The target was a bacterial TGS domain-containing protein: MTGTGPRYSTGLGLGEGALPRFVRAAHHLLGLRTFFTTGEKESRAWTFRAGSSAPECAGRIHTDFQRGFIRAETIRWDVLLDEGSWVRARESGLVRSEGKDYRPEDGDVMEFLFNV

The starting binder was a nanobody, numbered sequentially along its chain: QVQLVESGGGLVQPGGSLRLSCVDSRSILEYYQTNWYRQAPGKERELVAALSRSGGTNYADSVKGRFTISRDNAKNTVYLQMRDLKPEDTAVYYCNLFDWARGEYGPWGQGTQVTVSS

The two are predicted to dock like this:
């Protein structure tokens, strides 16, 4: 199921409009949640079932990452936008390091460290 | 297109040190996790060190305490400082980027040969 989430064209600009709220409400009723990953020019949304572990969420990106999971660097989307970059967020102490028992929350932005 | 060039390899005696460099001509290293891999003859490529965008690190058990990964954004370079080298560290070393937004590895370079032998 790797690589199937929708893509957004603005770096960290995740939507706040009425349509995203409606889609979020429908997802929530179905037990679905969203985490994000970011790149140079785009961010990507990944759908997961509420209660999934961080390794399970990593596996949605690439099939090897569940088994190879070490830890997840995690921050809320709005906090990351306020900081403007991962480096600034880390320097401000706002990036959390989460282990394999962590259950990602709707709106988490994550980068996974892995050994594969 | 991401273009990574590895350098700094060579022949060294056991116990010696080398610093490998991974240079990115497009100044994009700060947007990606950068990984160092190695491949010995007849073996599969294995990850030896990873550096997250935020500066978090991870190392293979076989190199912990001896290898250090770091980044210099002003030079668009990621380093692998290798100390206390052993014959089993002999391999071609590669750096590679993982694009978290796309869920893909970047293209592999030619690598740099490290040979540890007396």

All structures and outcomes described here were computed, and none came from a binding experiment.

## Round 1: Ile28Thr

With Ile28Thr in CDR1, the nanobody was predicted to bind more tightly than the starting design. Isoleucine had only rested against Glu40 in a target loop, whereas threonine formed a hydrogen bond with it. A hydroxyl probably suited this carboxylate better than a hydrocarbon did. The binder's framework Tyr37 also gained contact with target Val116, and this variant became the running best.

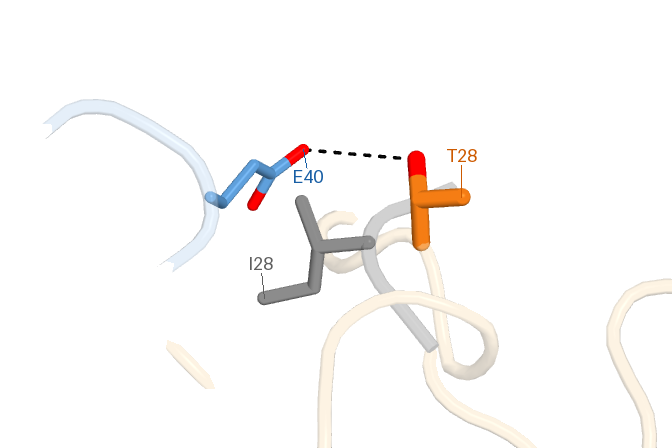
Ile28Thr beside target Glu40, with the old side chain in gray, the new one in orange and the target in blue. Dashes in these pictures mark polar contacts in a single prediction; a bond that most other predictions lack is treated as absent in the text.

## Round 2: Glu30Phe + Thr57Tyr

Glu30Phe in CDR1 and Thr57Tyr in CDR2 together weakened predicted binding relative to the running best. Glu30 had grazed target Val87, and phenylalanine found no lasting partner. Tyr57 merely kept threonine's backbone hydrogen bond to target Arg71. Neither ring added a contact, and binder Thr28 lost its new hydrogen bond, so the pair was dropped.

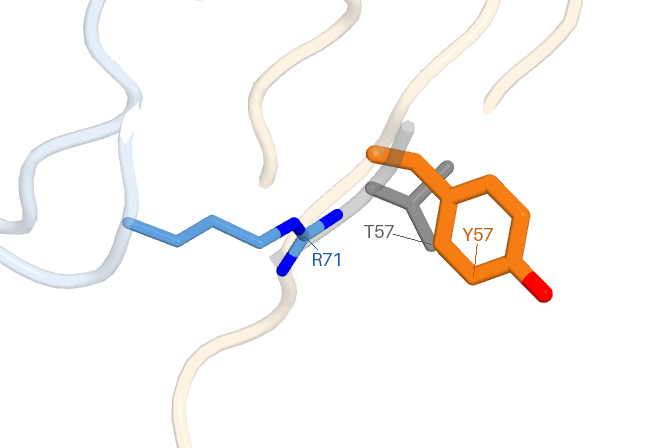
Thr57Tyr beside target Arg71.

## Round 3: Arg53Phe

The CDR2 mutation Arg53Phe gave a design predicted to bind much more weakly. Arginine had hydrogen-bonded to target Thr38 and formed a salt bridge with target Glu111. Phenylalanine still lay against target Trp86 and Glu111 and kept a backbone hydrogen bond, but lost the polar side-chain interactions. A rigid, nonpolar ring may have fitted poorly among these polar groups. Arg53 stayed.

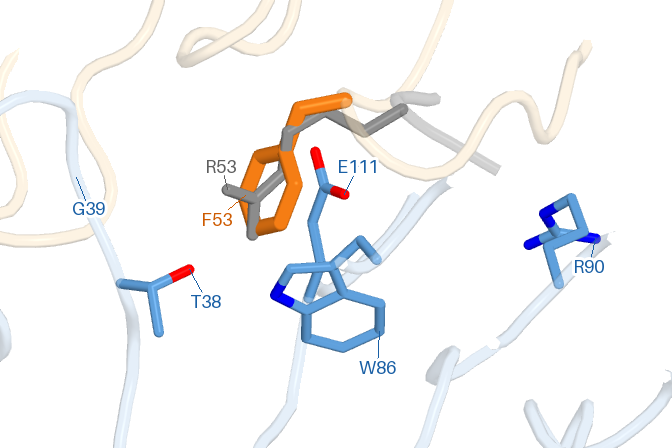
Arg53Phe among target Thr38, Gly39, Trp86, Arg90 and Glu111.

## Round 4: Ser52Ile + Phe98Tyr

Combining Ser52Ile in CDR2 with Phe98Tyr in CDR3 made predicted binding much weaker, and both were discarded. Ser52 had hydrogen-bonded to target Glu73, while Phe98 had nestled against target Phe65 and Phe114. The variant could not be placed reliably on the target. Removing a useful hydroxyl or adding one to a hydrophobic patch could each have been responsible.

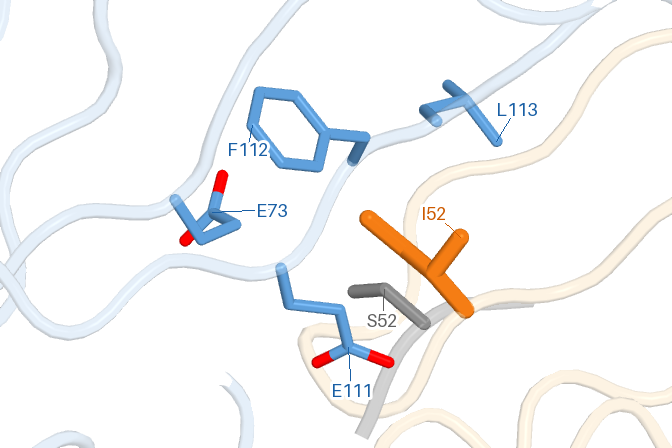
Ser52Ile with target Glu73, Glu111, Phe112 and Leu113.

## Round 5: Ser54Tyr + Tyr105Met

A design carrying Ser54Tyr in CDR2 and Tyr105Met in CDR3 was predicted to bind far more weakly than the running best. Ser54 had hydrogen-bonded to target Glu73 beside Arg90, and Tyr105 had leaned on target His62 and Phe114. No trustworthy model of the complex emerged, leaving the new contacts unknown. Neither mutation was kept.

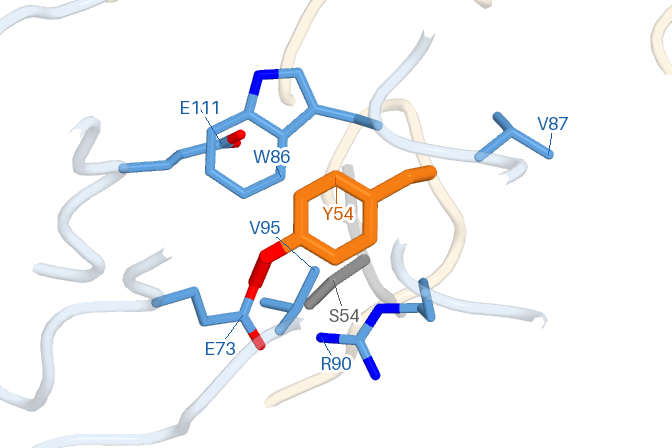
Ser54Tyr near target Glu73, Trp86, Val87, Arg90, Val95 and Glu111.

## Round 6: Ser54Leu

Ser54Leu, made alone, was predicted to weaken binding greatly and was rejected. Leucine touched more of the target than serine had, reaching Trp86 and Val95 as well as Glu73 and Arg90, but it could not hydrogen-bond to Glu73. The extra surface evidently did not make up for placing a bulky, nonpolar group against that carboxylate.

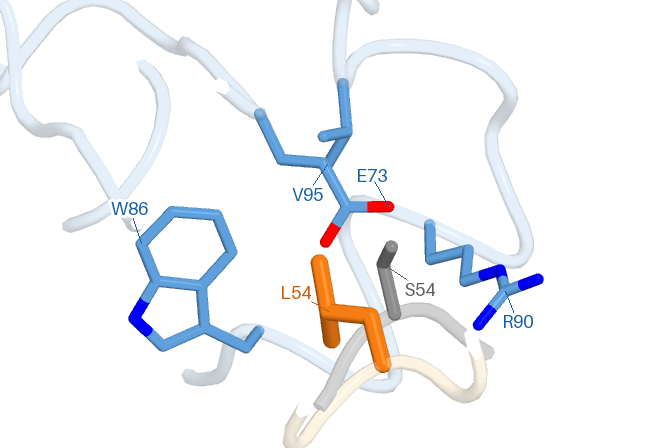
Ser54Leu among target Glu73, Trp86, Arg90 and Val95.

## Round 7: Asn35Lys + Ser52Gln

Asn35Lys in CDR1, paired with Ser52Gln, led to weaker predicted binding. Lysine, like asparagine, only skimmed the target around Phe114. Glutamine traded serine's hydrogen bond to target Glu73 for bonds to target Arg71 and the Glu111 backbone. Contacts also shifted elsewhere, with binder Trp100 losing its hydrogen bond to target Glu111. The longer side chains may have disturbed the fit, and the running best stood.

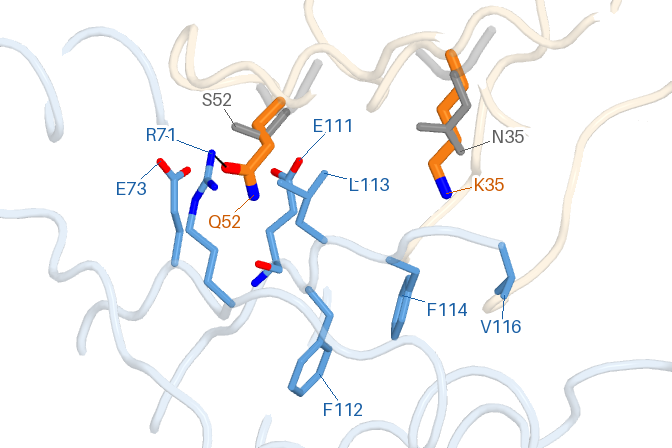
Ser52Gln and Asn35Lys with target Arg71, Glu73, Glu111, Phe112, Leu113, Phe114 and Val116.

## Round 8: Tyr32His

The nanobody was predicted to bind more weakly with Tyr32His in CDR1, so tyrosine remained. The old ring had brushed target Glu40 and the new one brushed target Glu111, which explained little. The effect may have been indirect, since nearby binder Thr28 lost its hydrogen bond to target Glu40.

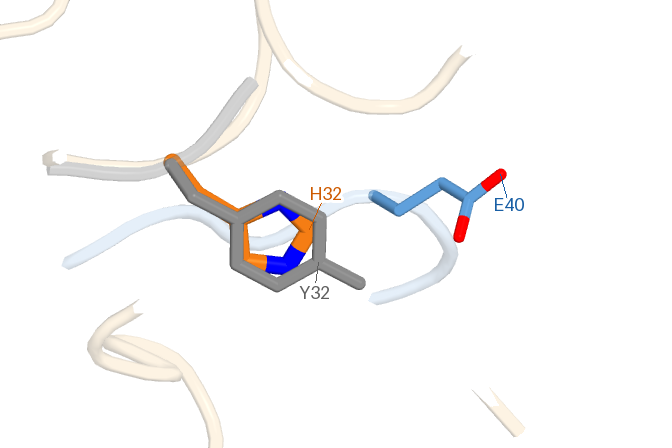
Tyr32His near target Glu40.

## Round 9: Asn58Asp

Introducing Asn58Asp into CDR2 resulted in weaker predicted binding. Aspartate kept asparagine's contact with target Ile70 and added a salt bridge to target Arg71. However, binder Tyr37 let go of target Val116, and binder Trp100 lost its hydrogen bond to target Glu111. The local charge pair apparently did not offset those losses, and the mutation was set aside.

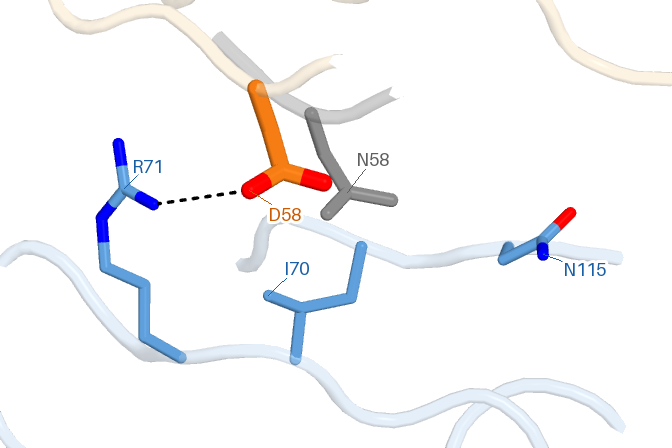
Asn58Asp with target Ile70, Arg71 and Asn115.

## Round 10: Ala50Lys + Arg102Leu

Ala50Lys in CDR2 plus Arg102Leu in CDR3 yielded a variant predicted to bind much more weakly, and neither was retained. Ala50 had sat just within reach of target Leu113, and Arg102 had bonded to target Arg44 through its backbone. The variant's placement was too uncertain to interpret. A long, charged lysine may have been hard to accommodate beside that leucine, though it was not tested alone.

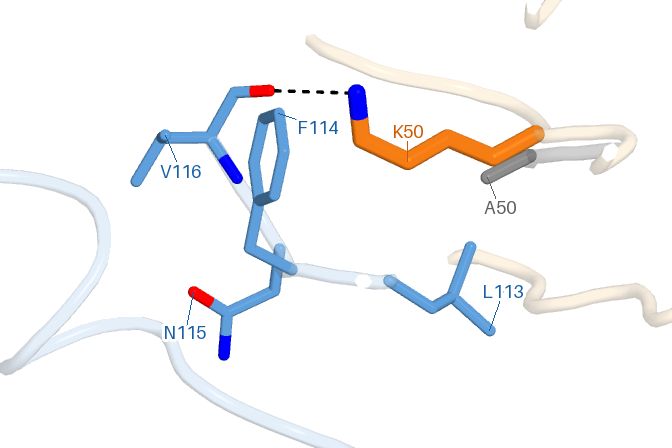
Ala50Lys near target Leu113, Phe114, Asn115 and Val116.

## Round 11: Arg53Gly + Tyr105Phe

With Arg53Gly and Tyr105Phe, predicted binding was essentially unchanged, and the running best was kept. Glycine gave up arginine's hydrogen bonds and salt bridge, while Phe105 added target Phe65 to tyrosine's contacts with His62 and Phe114. The binder's CDR1 also gained contacts with target Gly39 and Glu40. Gains may have balanced losses, but the arginine was evidently dispensable here, suggesting that the ring itself had been part of the trouble in round 3.

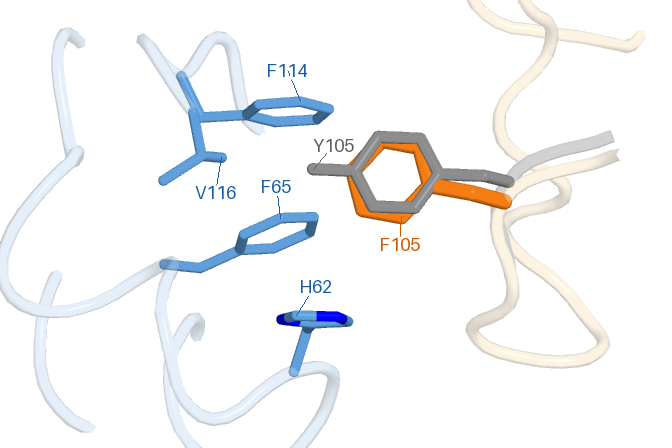
Tyr105Phe with target His62, Phe65, Phe114 and Val116.

## Round 12: Ser54Arg + Trp100Thr

Ser54Arg together with the CDR3 mutation Trp100Thr was predicted to bind far more weakly. Arg54 formed a salt bridge with target Glu111 but abandoned serine's bond to target Glu73. Trp100 had spread across target Thr37, Ile61, Phe65, Glu111, Phe112 and Phe114, of which threonine held only Glu111 and Phe114. Either loss could have been costly, and both mutations were rejected.

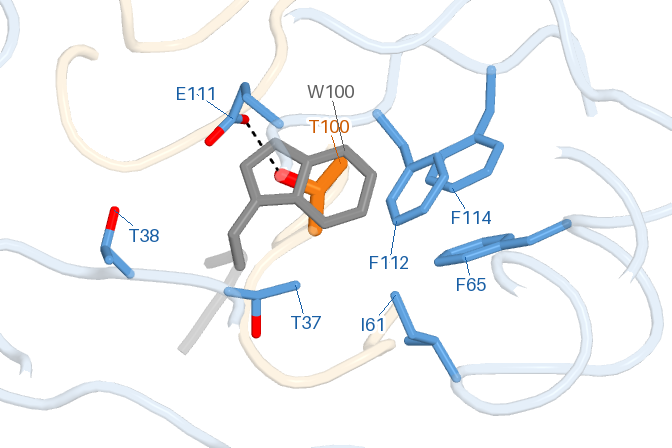
Trp100Thr with target Thr37, Thr38, Ile61, Phe65, Glu111, Phe112 and Phe114.

## Round 13: Ser54Ala + Gly56Glu

Predicted binding weakened when Ser54Ala and Gly56Glu were combined in CDR2. Alanine stayed against target Arg90 but lacked the hydroxyl that had bonded to target Glu73. Where glycine had made only glancing contact, Glu56 formed a salt bridge with target Arg71, yet also brought its negative charge close to Glu73. That target carboxylate thus lost a partner and gained a probably repulsive neighbor. The pair was not carried forward.

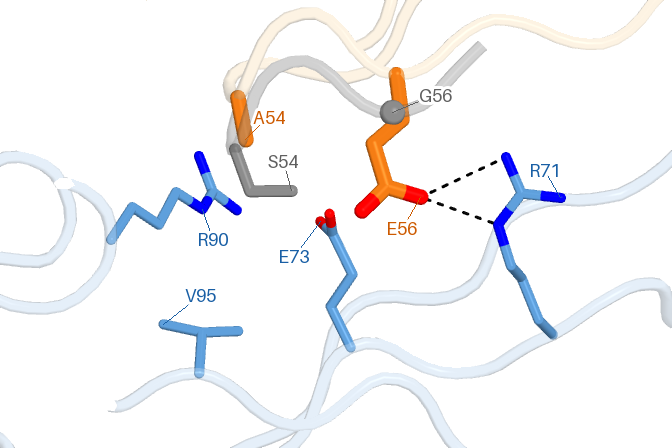
Ser54Ala and Gly56Glu with target Arg71, Glu73, Arg90 and Val95.

## Round 14: Arg53Trp

Arg53Trp produced a nanobody predicted to bind much more weakly, and arginine again stayed. No dependable binding arrangement was found, so nothing could be said about what replaced arginine's contacts with target Thr38, Trp86 and Glu111. Taken with the phenylalanine and glycine variants, this suggested that the site tolerated a missing side chain better than a bulky aromatic one.

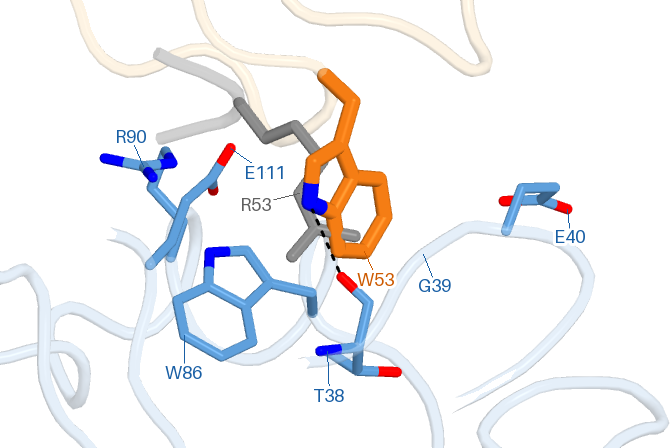
Arg53Trp near target Thr38, Gly39, Glu40, Trp86, Arg90 and Glu111.

## Round 15: Trp100His + Ala101Val

The CDR3 pair Trp100His + Ala101Val was predicted to bind more tightly and became the running best. Histidine kept the backbone bond to target Thr37, gave up tryptophan's reach to target Ile61, Phe65 and Phe114, and hydrogen-bonded to the backbone of target Phe112 instead of to Glu111. Binder Gln33 took up a bond to that glutamate. Alanine had touched only target Glu42, whereas valine also met Thr38, Ser43 and Arg44, bonding to the last through its backbone. Valine may have filled spare room, but the two contributions could not be separated.

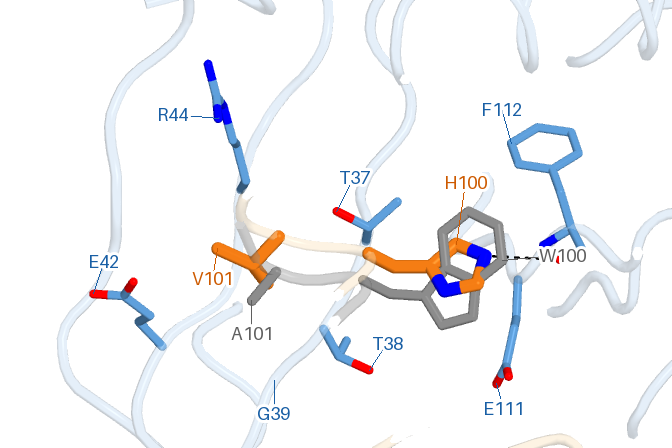
Trp100His and Ala101Val with target Thr37, Thr38, Gly39, Glu42, Arg44, Glu111 and Phe112.

## Round 16: Ser52Thr + Tyr105Phe

Adding Ser52Thr and Tyr105Phe gave a design predicted to bind much more tightly, and it took over as the running best. Threonine preserved serine's hydrogen bond to target Glu73 and, with its extra methyl group, also fitted against target Glu111 and Leu113. Phe105 kept tyrosine's contacts with target Phe65 and Phe114 and added His62, which binder Phe98 now reached too. Both conservative changes plausibly made the fit snugger, though neither was tested alone.

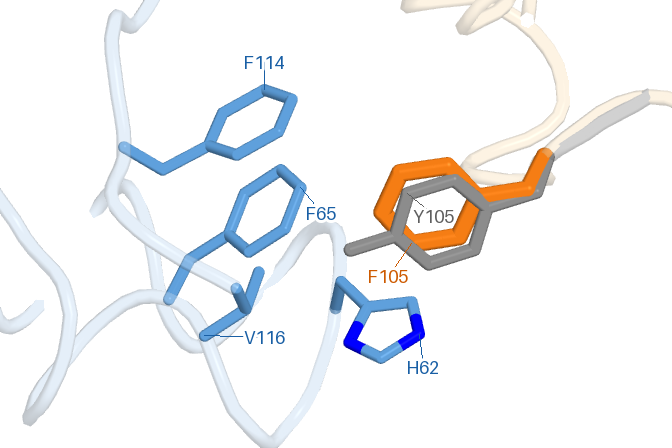
Tyr105Phe against target His62, Phe65, Phe114 and Val116.

## Round 17: Thr28Tyr + Phe105Asn

Thr28Tyr + Phe105Asn was predicted to bind far more weakly than the new running best and was discarded. Tyrosine scarcely reached target Glu40, losing threonine's hydrogen bond. The small, polar asparagine made no stable contact with the target's aromatic patch of His62, Phe65 and Phe114. Binder Tyr37 also lost target Val116, so the interface seemed to loosen in several places.

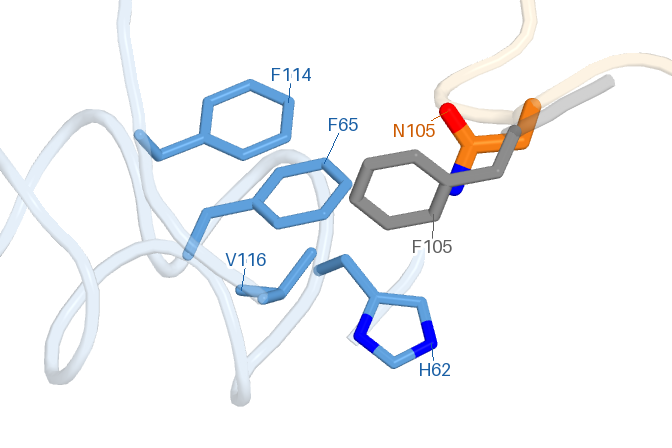
Phe105Asn near target His62, Phe65, Phe114 and Val116.

## Round 18: Gln33Met + His100Trp

Gln33Met in CDR1, combined with the reversion His100Trp, made predicted binding much weaker. Gln33 had hydrogen-bonded to target Glu111 and the Phe112 backbone, while methionine offered only nonpolar contact with target Leu113 and Phe114. Tryptophan regained its broad footprint but lacked histidine's bond to the Phe112 backbone. Leaving these polar target groups without their partners probably outweighed the added surface, and the running best held.

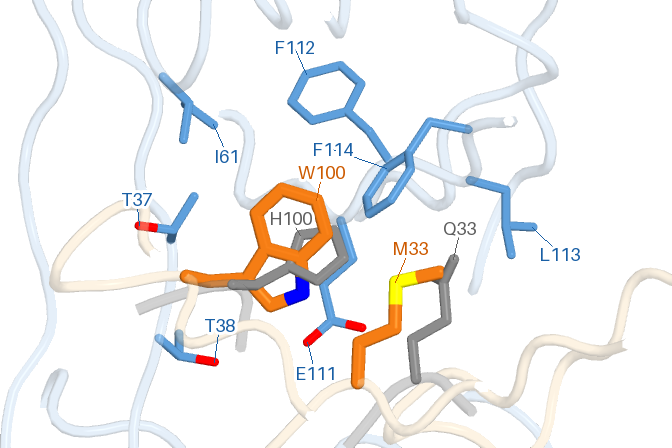
His100Trp and Gln33Met with target Thr37, Thr38, Ile61, Glu111, Phe112, Leu113 and Phe114.

## Round 19: His100Phe

His100Phe left the design predicted to bind about as tightly as before. Phenylalanine lost the hydrogen bond to the backbone of target Phe112, kept the backbone bond to target Thr37, and gained contact with target Ile61 and Phe114. Hydrophobic contact appeared to compensate for the lost bond, so histidine was not uniquely suited here, although it was retained.

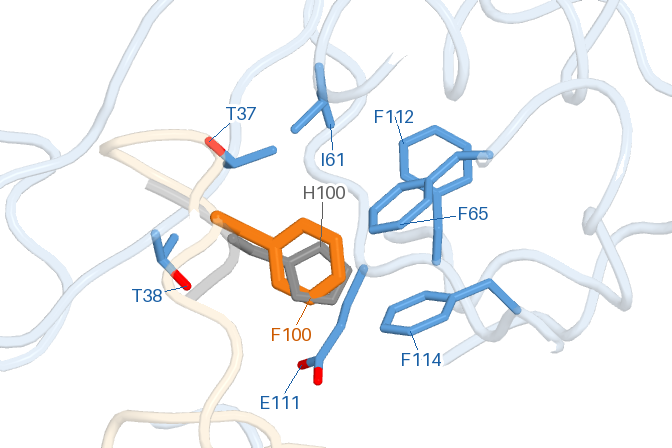
His100Phe with target Thr37, Thr38, Ile61, Phe65, Glu111, Phe112 and Phe114.

## What the predictions favored

The best design overall came from round 16, carried Ile28Thr + Ser52Thr + Trp100His + Ala101Val + Tyr105Phe, and was predicted to bind much more tightly than the start: QVQLVESGGGLVQPGGSLRLSCVDSRSTLEYYQTNWYRQAPGKERELVAALTRSGGTNYADSVKGRFTISRDNAKNTVYLQMRDLKPEDTAVYYCNLFDHVRGEFGPWGQGTQVTVSS

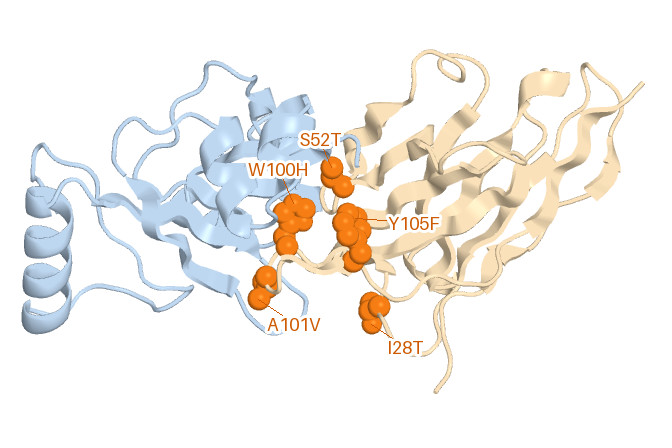
The final complex, with the target in pale blue, the binder in pale orange and the side chains that differ from the start as orange spheres.

The predictions favored small hydroxyl-bearing residues facing the target's carboxylates: binder Thr28 at Glu40, and binder Thr52 and Ser54 at Glu73. The target's strand from Glu111 to Phe114 was met by binder Gln33, supplying hydrogen bonds, and by a ring at binder position 100, where histidine and phenylalanine served about equally. Binder Arg53 lay between target Thr38, Trp86 and Glu111, with valine at binder position 101 against target residues 42 to 44. Phenylalanines at binder positions 98 and 105 covered the target's patch of His62, Phe65 and Phe114, and framework Tyr37 held target Val116.

The predictions disfavored bulky aromatics at binder position 53, every tested replacement of Ser54, and acidic residues at binder positions 56 and 58, despite their salt bridges to target Arg71. Variants without a ring at binder position 100 or 105 also fared poorly, although each carried a second mutation. Overall, modest changes that improved the fit while keeping the target's polar groups partnered did better than added bulk or charge.